# Mutations in a minibinder against DevR (DosR)

The target is the bacterial transcriptional regulatory protein DevR (DosR).

Target sequence: MSDPKTKSSSSFAIRIAIVDDHPAVREGLALLLHPKGIVVCAEAGSCEEALPAVLREKPDVVLVDLSLGSEDGTALLEKLHNNHFPSLVYSMYEDGRKITDAFLAGAQGYVTKREVHGVLVHAIAEVAQGRRYVSPRAAVALAEYAVSRPKDNPLTELSVQEQQVYRLLEQGKSTRSIAEAMGISVRTVESYCERICVKLDLEGMRALRIFAESHHSEFR

Starting binder sequence: MPEESKRNLLEAIGWLLERLEPDDPAAIALVKVRNGAGFATDEDWERIERVVKRVLMDAEEAQ

Co-folded model of the target and the binder:
């Protein structure tokens, strides 16, 4: 008899948590977002406070400042991702590496603090609907990073397994020692070395060892 | 930046995306740039121009 279509109350306000260790910033964000129908249901000043508050209040989106005092905000992003809470990074960092790391940690969106009045409401709405969002400044920073990486550090072209092999070669490990450390066959290690040589334009294992021992990587 | 220049840059991005491998880091990043263009500032457009020119020059040198 009753029409369940009136239950489409999904038009209700988007609920967010704000994780930022500056109370004035959290208050300013709340004032910006409230007129737009976004409700701040939780606030946290630290990573320790954030996850319990998020688990209790179950926001639609968690807005995270990466500069949480001395804490590593990317660890919080991983925890939020593992607990199925979408995170939107709100950061002063416009560095392509930091932006990339945030997405690798599980962030669903990235907005710079310089863009807050222009894009933040839109970004929250996109993430709340399960879409990934990258603001214009963040997107450009990623593009700049992508186009400079192949020419500045060819080691970024290596796969995860190739990077592991390369790292062990830097340490002077034999192919047999690498195979034992990685739990794979010597033949498989040799295959990785061949691919590394192709990607680095090196003419074989001797050249690769000389290169690796002379050119310490920044993978760590 | 003039609106015509912004339109030309978006067309250049589209042209590059048709020719780059989809898993090319430049292609992945250019998709994100195109998707965000509606909110881009004049400073963002100047940076976009430099990136597009860099990718075009790299493509010419690879011939």
């Amino acid at each position: 008899m009753s029409d369940p279509k009136t239950k489409s109350s999904s038009s209700f306000a988007i609920r967010i948590a704000i994780v930022d260790d500056h109370p004035a910033v959290r208050e300013g964000l709340a004032l910006l977002l409230h007129p737009k129908g976004i409700v701040v249901c939780a606030e946290a000043g630290s990573c320790e406070e954030a996850l319990p508050a998020v688990l209790r209040e179950k926001p639609d989106v968690v807005l995270v400042d990466l500069s949480l005092g001395s804490e590593d905000g990317t660890a919080l992003l991983e925890k939020l991702h593992n607990n199925h809470f979408p995170s939107l990074v709100y950061s002063m960092y416009e560095d392509g590496r930091k932006i990339t790391d945030a997405f690798l940690a599980g962030a669903q969106g990235y907005v710079t603090k310089r863009e807050v009045h222009g894009v933040l409401v839109h970004a929250i709405a996109e993430v709340a609907q399960g879409r990934r969002y990258v603001s214009p400044r963040a997107a450009v920073a990623l593009a700049e990073y992508a186009v400079s990486r192949p020419k500045d550090n060819p080691l970024t072209e290596l796969s995860v397994q190739e990077q592991q092999v390369y790292r062990l070669l830097e340490q002077g490990k034999s192919t047999r020692s690498i195979a034992e450390a990685m739990g794979i066959s010597v033949r498989t290690v040799e295959s990785y070395c061949e691919r590394i040589c192709v990607k680095l334009d090196l003419e074989g294992m001797r050249a690769l060892r000389i290169f690796a021992e002379s050119h310490h990587s920044e993978f760590r | 930046m003039p609106e015509e220049s912004k339109r030309n840059l978006l067309e250049a991005i589209g042209w590059l995306l048709e020719r780059l491998e989809p898993d090319d880091p430049a292609a992945i990043a250019l998709v994100k740039v195109r998707n965000g263009a509606g909110f881009a500032t004049d400073e963002d457009w100047e940076r976009i121009e430099r990136v597009v020119k860099r990718v075009l020059m790299d493509a010419e040198e690879a011939q």

All structures here are computed, so every effect on binding is a prediction rather than a measurement.

## Trial 1: Ala40→Val

Binder Ala40 sits in a loop and grazes target Pro136. Ala40→Val is predicted to make binding weaker. The variant cannot be placed reliably on the target, so we can only infer that a branched side chain fits this loop poorly. The starting design remains the current lead.

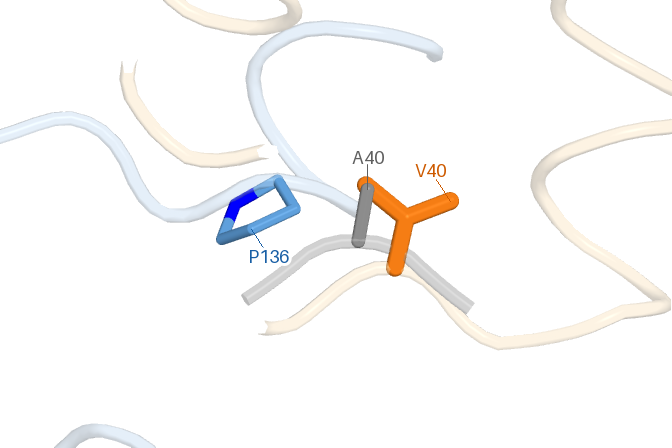
Ala40→Val beside target Pro136, with the old side chain gray, the new one orange and the target blue. Each close-up shows one of several predicted models, with close polar atoms joined by dashes; the text goes by what most predictions agree on, which may be fewer bonds.

## Trial 2: Phe39→Ser

Phe39, on binder helix 2, rests against target Val119, His122 and Pro136. Judged against the current lead, the Phe39→Ser variant's predicted hold is looser. No dependable pose emerges, but a polar hydroxyl may be ill suited to this largely nonpolar patch.

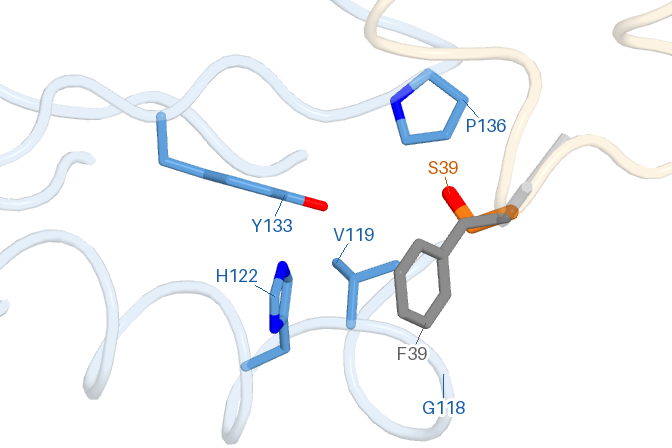
Phe39→Ser, overlaid on the earlier pose, near target Val119, His122 and Pro136.

## Trial 3: Gly36→Ser

Gly36, on binder helix 2, only brushes target Pro136. In terms of binding, Gly36→Ser is expected to make the design far superior to the current lead. Ser36 settles against Pro136, as does binder Ala40, and binder Ala29 reaches target Leu142, though binder Glu43 loses its salt bridge to target Arg114. Serine probably fills a small gap and steadies the helix better than flexible glycine. The mutation is carried forward.

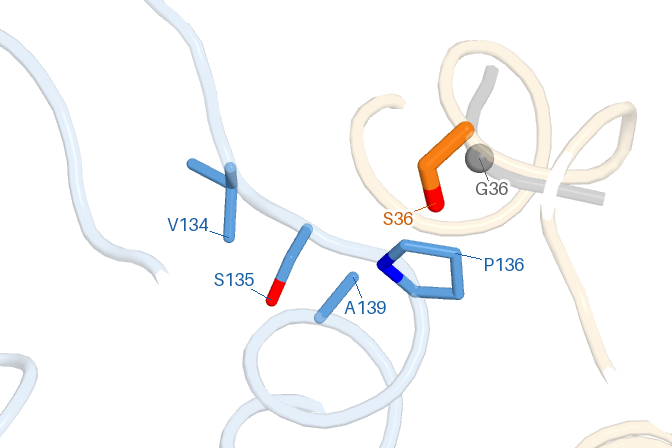
Gly36→Ser with target Val134, Ser135, Pro136 and Ala139.

## Trial 4: Glu43→Val

Glu43, on binder helix 3, forms a salt bridge with target Arg137. Glu43→Val makes predicted binding much weaker. The variant's placement is uncertain, but the likely cost is the charge pair, which valine cannot supply.

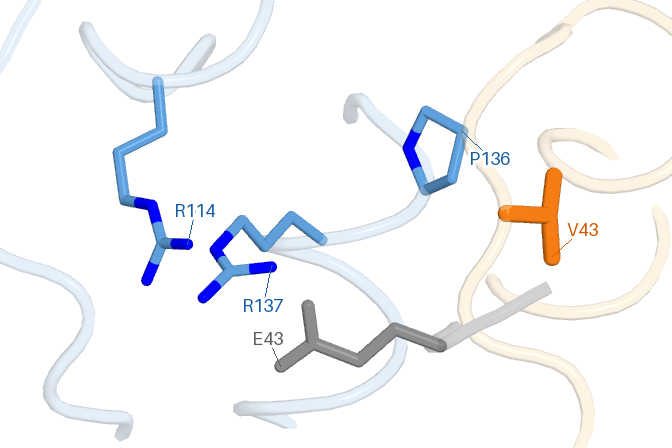
Glu43→Val, overlaid on the earlier pose, near target Arg114, Pro136 and Arg137.

## Trial 5: Asp23→Lys/Val55→Ala

Binder loop residue Asp23 has no lasting target contact, while Val55 on helix 3 skims target Val147. The double mutant's modelled hold is firmer than the current lead's. Ala55 now nestles against Val147, Lys23 finds no steady partner, and binder Glu43 again pairs with target Arg114. Alanine may let the helix sit closer, but neither mutation can be credited alone. Both are kept.

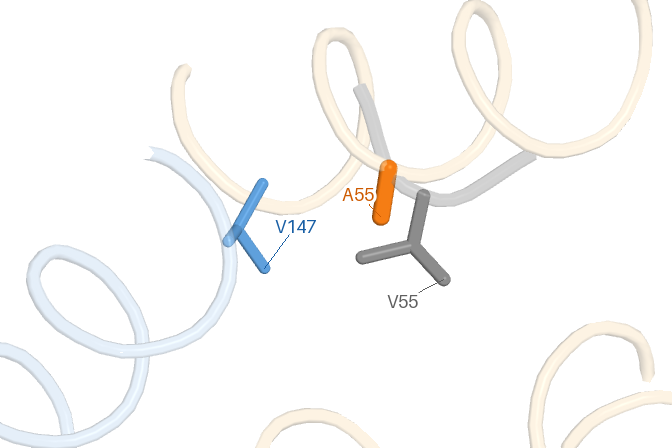
Val55→Ala beside target Val147.

## Trial 6: Leu30→Phe

Leu30, on binder helix 2, makes marginal contact with target Ala143. Leu30→Phe is predicted to give a binder superior to the current lead. The ring lies across target Ala143 and Val147, while binder Ala55 loses its packing against Val147. The larger side chain presumably covers this nonpolar surface more fully, and Phe30 is retained.

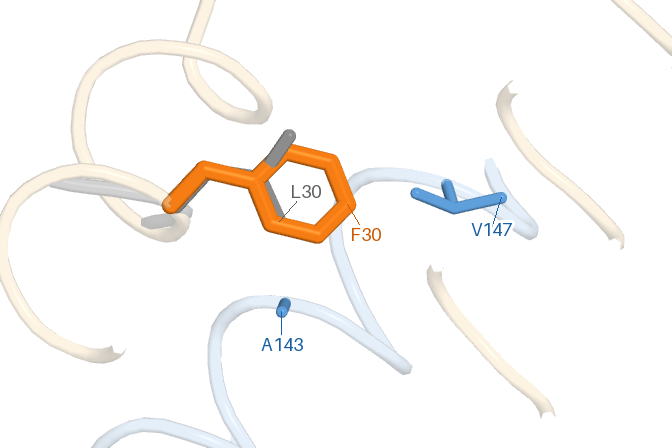
Leu30→Phe near target Ala143 and Val147, with the old binder overlaid on the new pose.

## Trial 7: Lys23→Ile

In the current lead, binder loop residue Lys23 just reaches target Leu200. Lys23→Ile leaves predicted binding about the same. Isoleucine meets target Leu155, Leu200 and Phe211, yet this packing brings no clear gain, which the contacts do not explain. Lys23 stays.

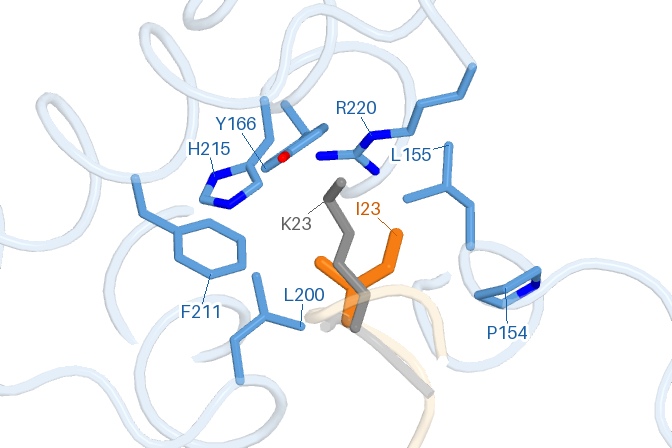
Lys23→Ile among target residues including Leu155, Leu200 and Phe211.

## Trial 8: Ile48→Val

Ile48, on binder helix 3, leans on target Val140. Judged against the current lead, the Ile48→Val variant's computed hold is neither firmer nor looser. Valine, one carbon shorter, only grazes Val140, suggesting that this particular contact contributes little. Ile48 stays.

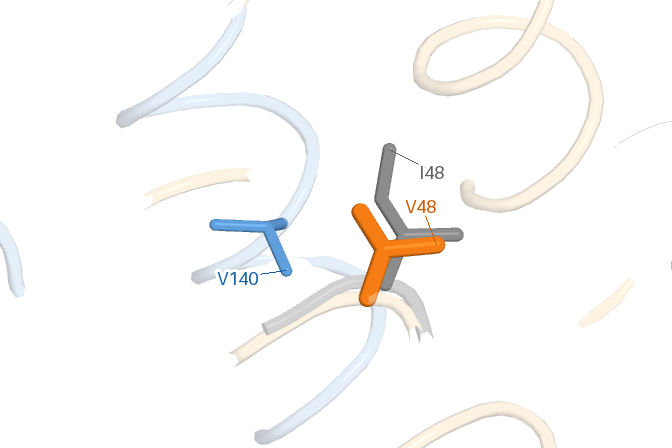
Ile48→Val beside target Val140.

## Trial 9: Lys32→Ile

Lys32, on binder helix 2, lies along target Val134, Leu142 and Asp201, forming a salt bridge with the last. Lys32→Ile is expected to make the binder far inferior to the current lead. Isoleucine touches target Val134 and Ala139 but misses Leu142 and Asp201. Binder Phe30 also loses target Ala143, and binder Val33 loses target Val140. A shorter side chain that branches near the backbone may lack reach and unseat its neighbours.

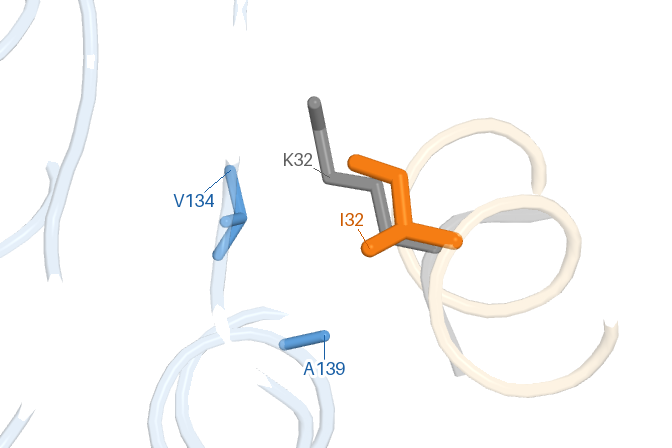
Lys32→Ile near target Val134 and Ala139, with the old binder overlaid on the new pose.

## Trial 10: Phe39→Ala

Binder Phe39 still covers target Val119, His122 and Pro136. Phe39→Ala makes no appreciable difference to predicted binding. Alanine keeps only the Pro136 contact, so the ring appears dispensable. Serine's earlier penalty may therefore reflect its polarity or lower helix propensity more than its size. Phe39 stays.

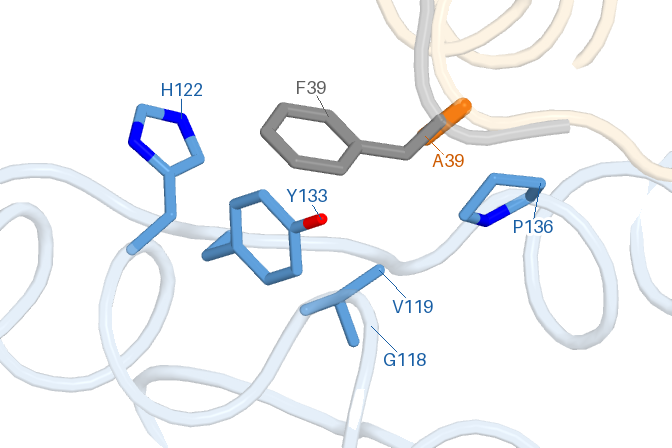
Phe39→Ala near target Val119, His122 and Pro136.

## Trial 11: Ala26→Ile/Ser36→Ile

On binder helix 2, Ala26 lightly touches target Ala146 and Val147, and Ser36 sits against target Pro136. The double mutant's predicted hold is much looser than the current lead's. Ile26 presses against Ala146 and Val147, and Ile36 against target Pro136 and Ala139, but binder Val33 loses target Val140 and binder Ala40 loses Pro136. Added bulk at either position may prop the helix away.

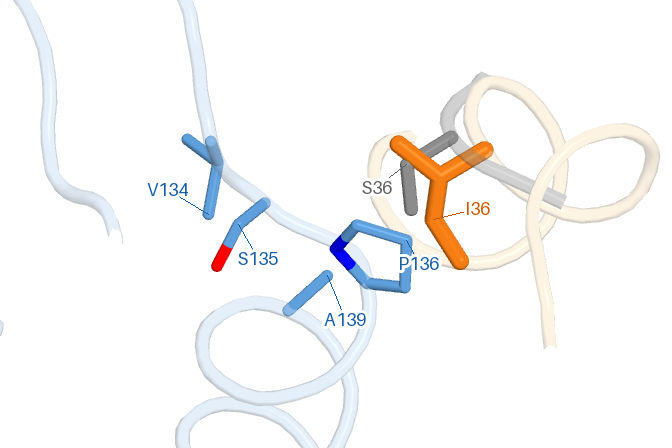
Ser36→Ile with target Val134, Ser135, Pro136 and Ala139.

## Trial 12: Pro22→Lys/Asp44→Leu

Binder loop residue Pro22 contacts target Phe211 and His215. Asp44, on binder helix 3, pairs with target Arg137 and lies near the like charge of target Glu115. Together, the mutations are predicted to make the binder far inferior to the current lead. No trustworthy pose results. Losing the acid, the proline's rigidity or its contacts could each be responsible.

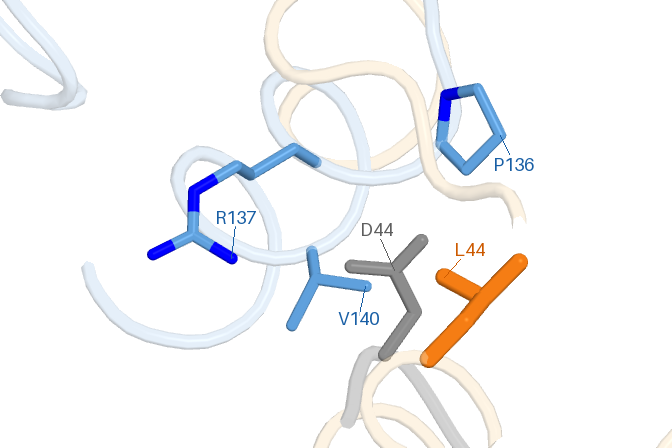
Asp44→Leu, overlaid on the earlier pose, near target Pro136, Arg137 and Val140.

## Trial 13: Asp44→Arg

Here binder Asp44, the partner of target Arg137, changes alone. Asp44→Arg makes computed binding much weaker. The variant has no well-defined placement. Although charge reversal could ease repulsion from target Glu115, a long, positive side chain beside Arg137 probably costs more.

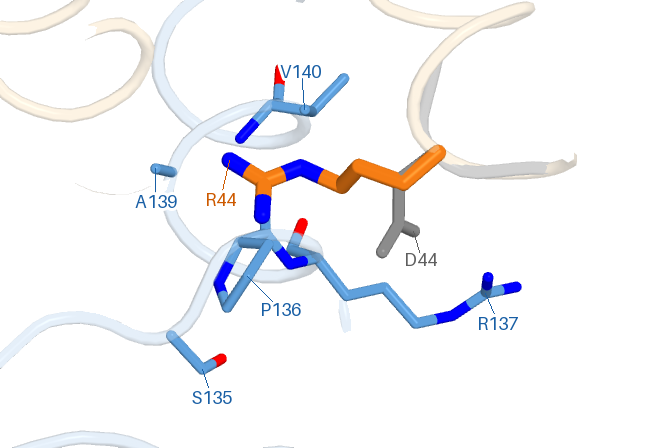
Asp44→Arg, overlaid on the earlier pose, near target Pro136, Arg137 and Val140.

## Trial 14: Ile28→Ala

Ile28, on binder helix 2, rests on target Leu200. Judged against the current lead, the Ile28→Ala variant's modelled hold is about as firm. Alanine makes no persistent target contact, so, as in trial 7, packing near Leu200 seems to matter little. Ile28 stays.

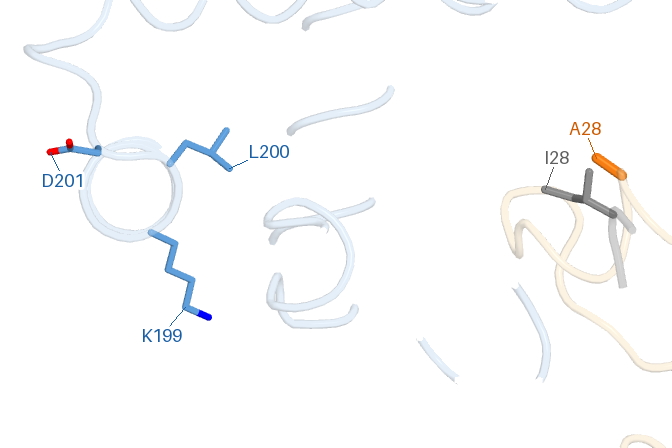
Ile28→Ala near target Lys199, Leu200 and Asp201.

## Trial 15: Lys32→Tyr

Binder Lys32 spans target Val134 and Leu142 and pairs with target Asp201. Lys32→Tyr is expected to make the binder superior to the current lead. Tyrosine covers target Val134, Ala139 and Leu142, although the Asp201 bridge disappears, as does the one between binder Asp44 and target Arg137. Isoleucine also gives up Asp201, so tyrosine's advantage plausibly lies in reaching Leu142 while preserving neighbouring packing. Tyr32 is carried forward.

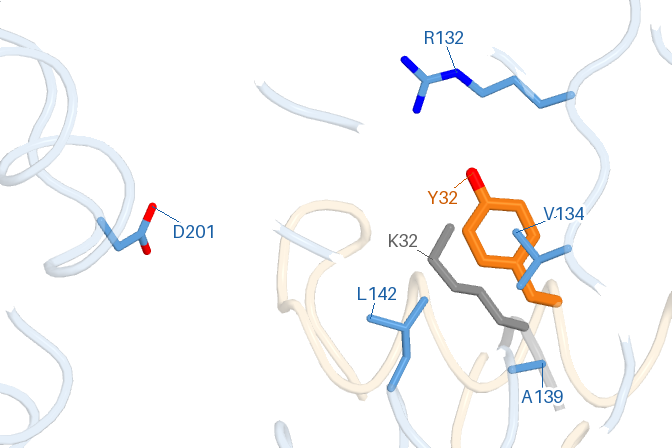
Lys32→Tyr with target Arg132, Val134, Ala139, Leu142 and Asp201.

## Trial 16: Ser36→Trp/Arg47→Val

Binder Ser36 abuts target Pro136. Arg47, on binder helix 3, lies over target Val140 and pairs with target Glu144, close to the like charge of target Arg137. Ser36→Trp/Arg47→Val makes predicted binding much weaker. Without a reliable pose, crowding by tryptophan and loss of the arginine's contacts both remain plausible causes.

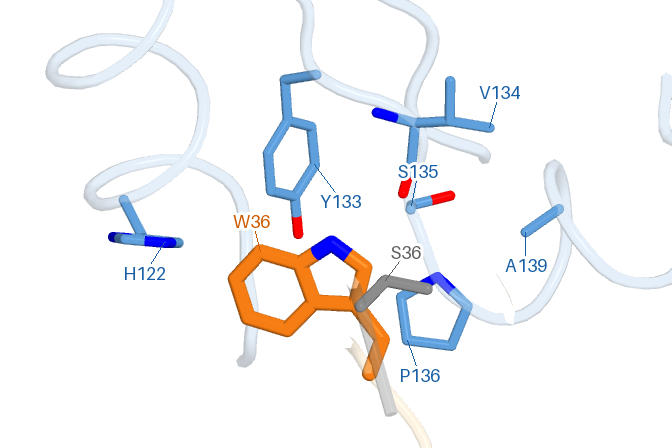
Ser36→Trp near target residues including Val134, Pro136 and Ala139.

## Trial 17: Ala55→Asp

In the current lead, Ala55 on binder helix 3 again lies against target Val147. The Ala55→Asp variant's computed hold is looser. Aspartate keeps that contact, and binder Asp44 regains its bridge to target Arg137. The likely penalty comes from pressing a charged group against a nonpolar side chain.

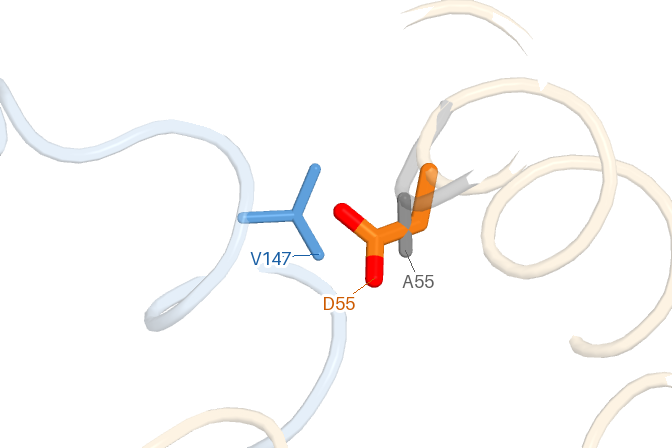
Ala55→Asp beside target Val147.

## Trial 18: Phe30→Trp/Glu61→Tyr

Binder Phe30 covers target Ala143 and Val147, while Glu61 on binder helix 3 has no stable target contact. These mutations are predicted to make the binder inferior to the current lead. Trp30 keeps Ala143 but loses Val147, and Tyr61 finds no steady partner. Binder Tyr32 gains contact with target Arg132, and binder Asp44 pairs with target Arg137. The larger ring may fit less well, though an effect of Tyr61 cannot be excluded.

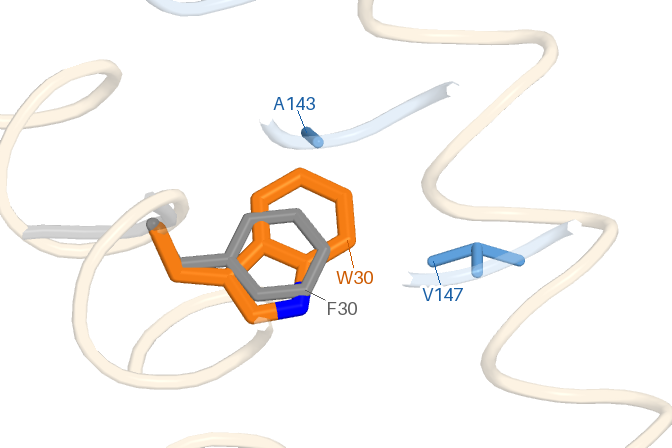
Phe30→Trp near target Ala143 and Val147.

## The final design and what the target wants

The best design overall comes from trial 15 and carries Asp23→Lys/Leu30→Phe/Lys32→Tyr/Gly36→Ser/Val55→Ala. It is predicted to bind far better than the start, with a confidently modelled interface.

Final binder sequence: MPEESKRNLLEAIGWLLERLEPKDPAAIAFVYVRNSAGFATDEDWERIERVVKRALMDAEEAQ

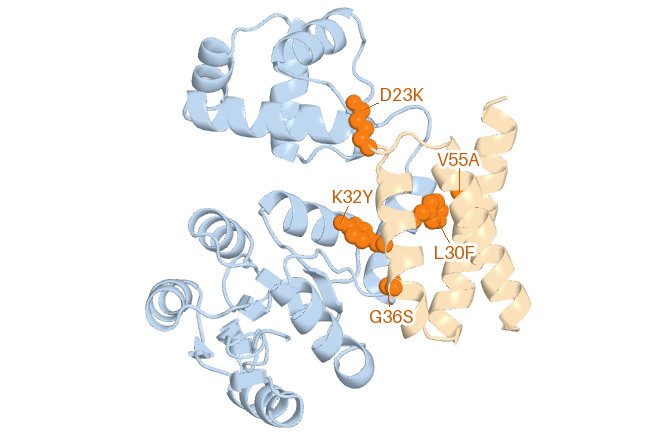
The final complex, with the target pale blue, the binder pale orange and side chains that differ from the start as orange spheres.

The predictions favor a binder whose helices 2 and 3 fit closely over the target's nonpolar surface from Val134 to Val147. On binder helix 2, they favor a small serine at 36 against target Pro136, phenylalanine at 30 across target Ala143 and Val147, and tyrosine at 32 over target Val134, Ala139 and Leu142. Binder Ala29, Val33 and Val51 complete this face, though they are untested.

On binder helix 3, the predictions favor acidic residues at 43 and 44 near target Arg137, even though Asp44's bridge comes and goes, and alanine at 55 beside target Val147. Binder Arg47 supplies a salt bridge to target Glu144, but its own contribution is not isolated. Binder positions 28, 39 and 48 tolerate smaller nonpolar side chains.

The binder residues predicted to be worth avoiding are isoleucine at 32, serine at 39, valine at 40 or 43, arginine at 44 and aspartate at 55. Bulky residues at 36 and tryptophan at 30 also look unfavorable, though that evidence comes only from paired mutations.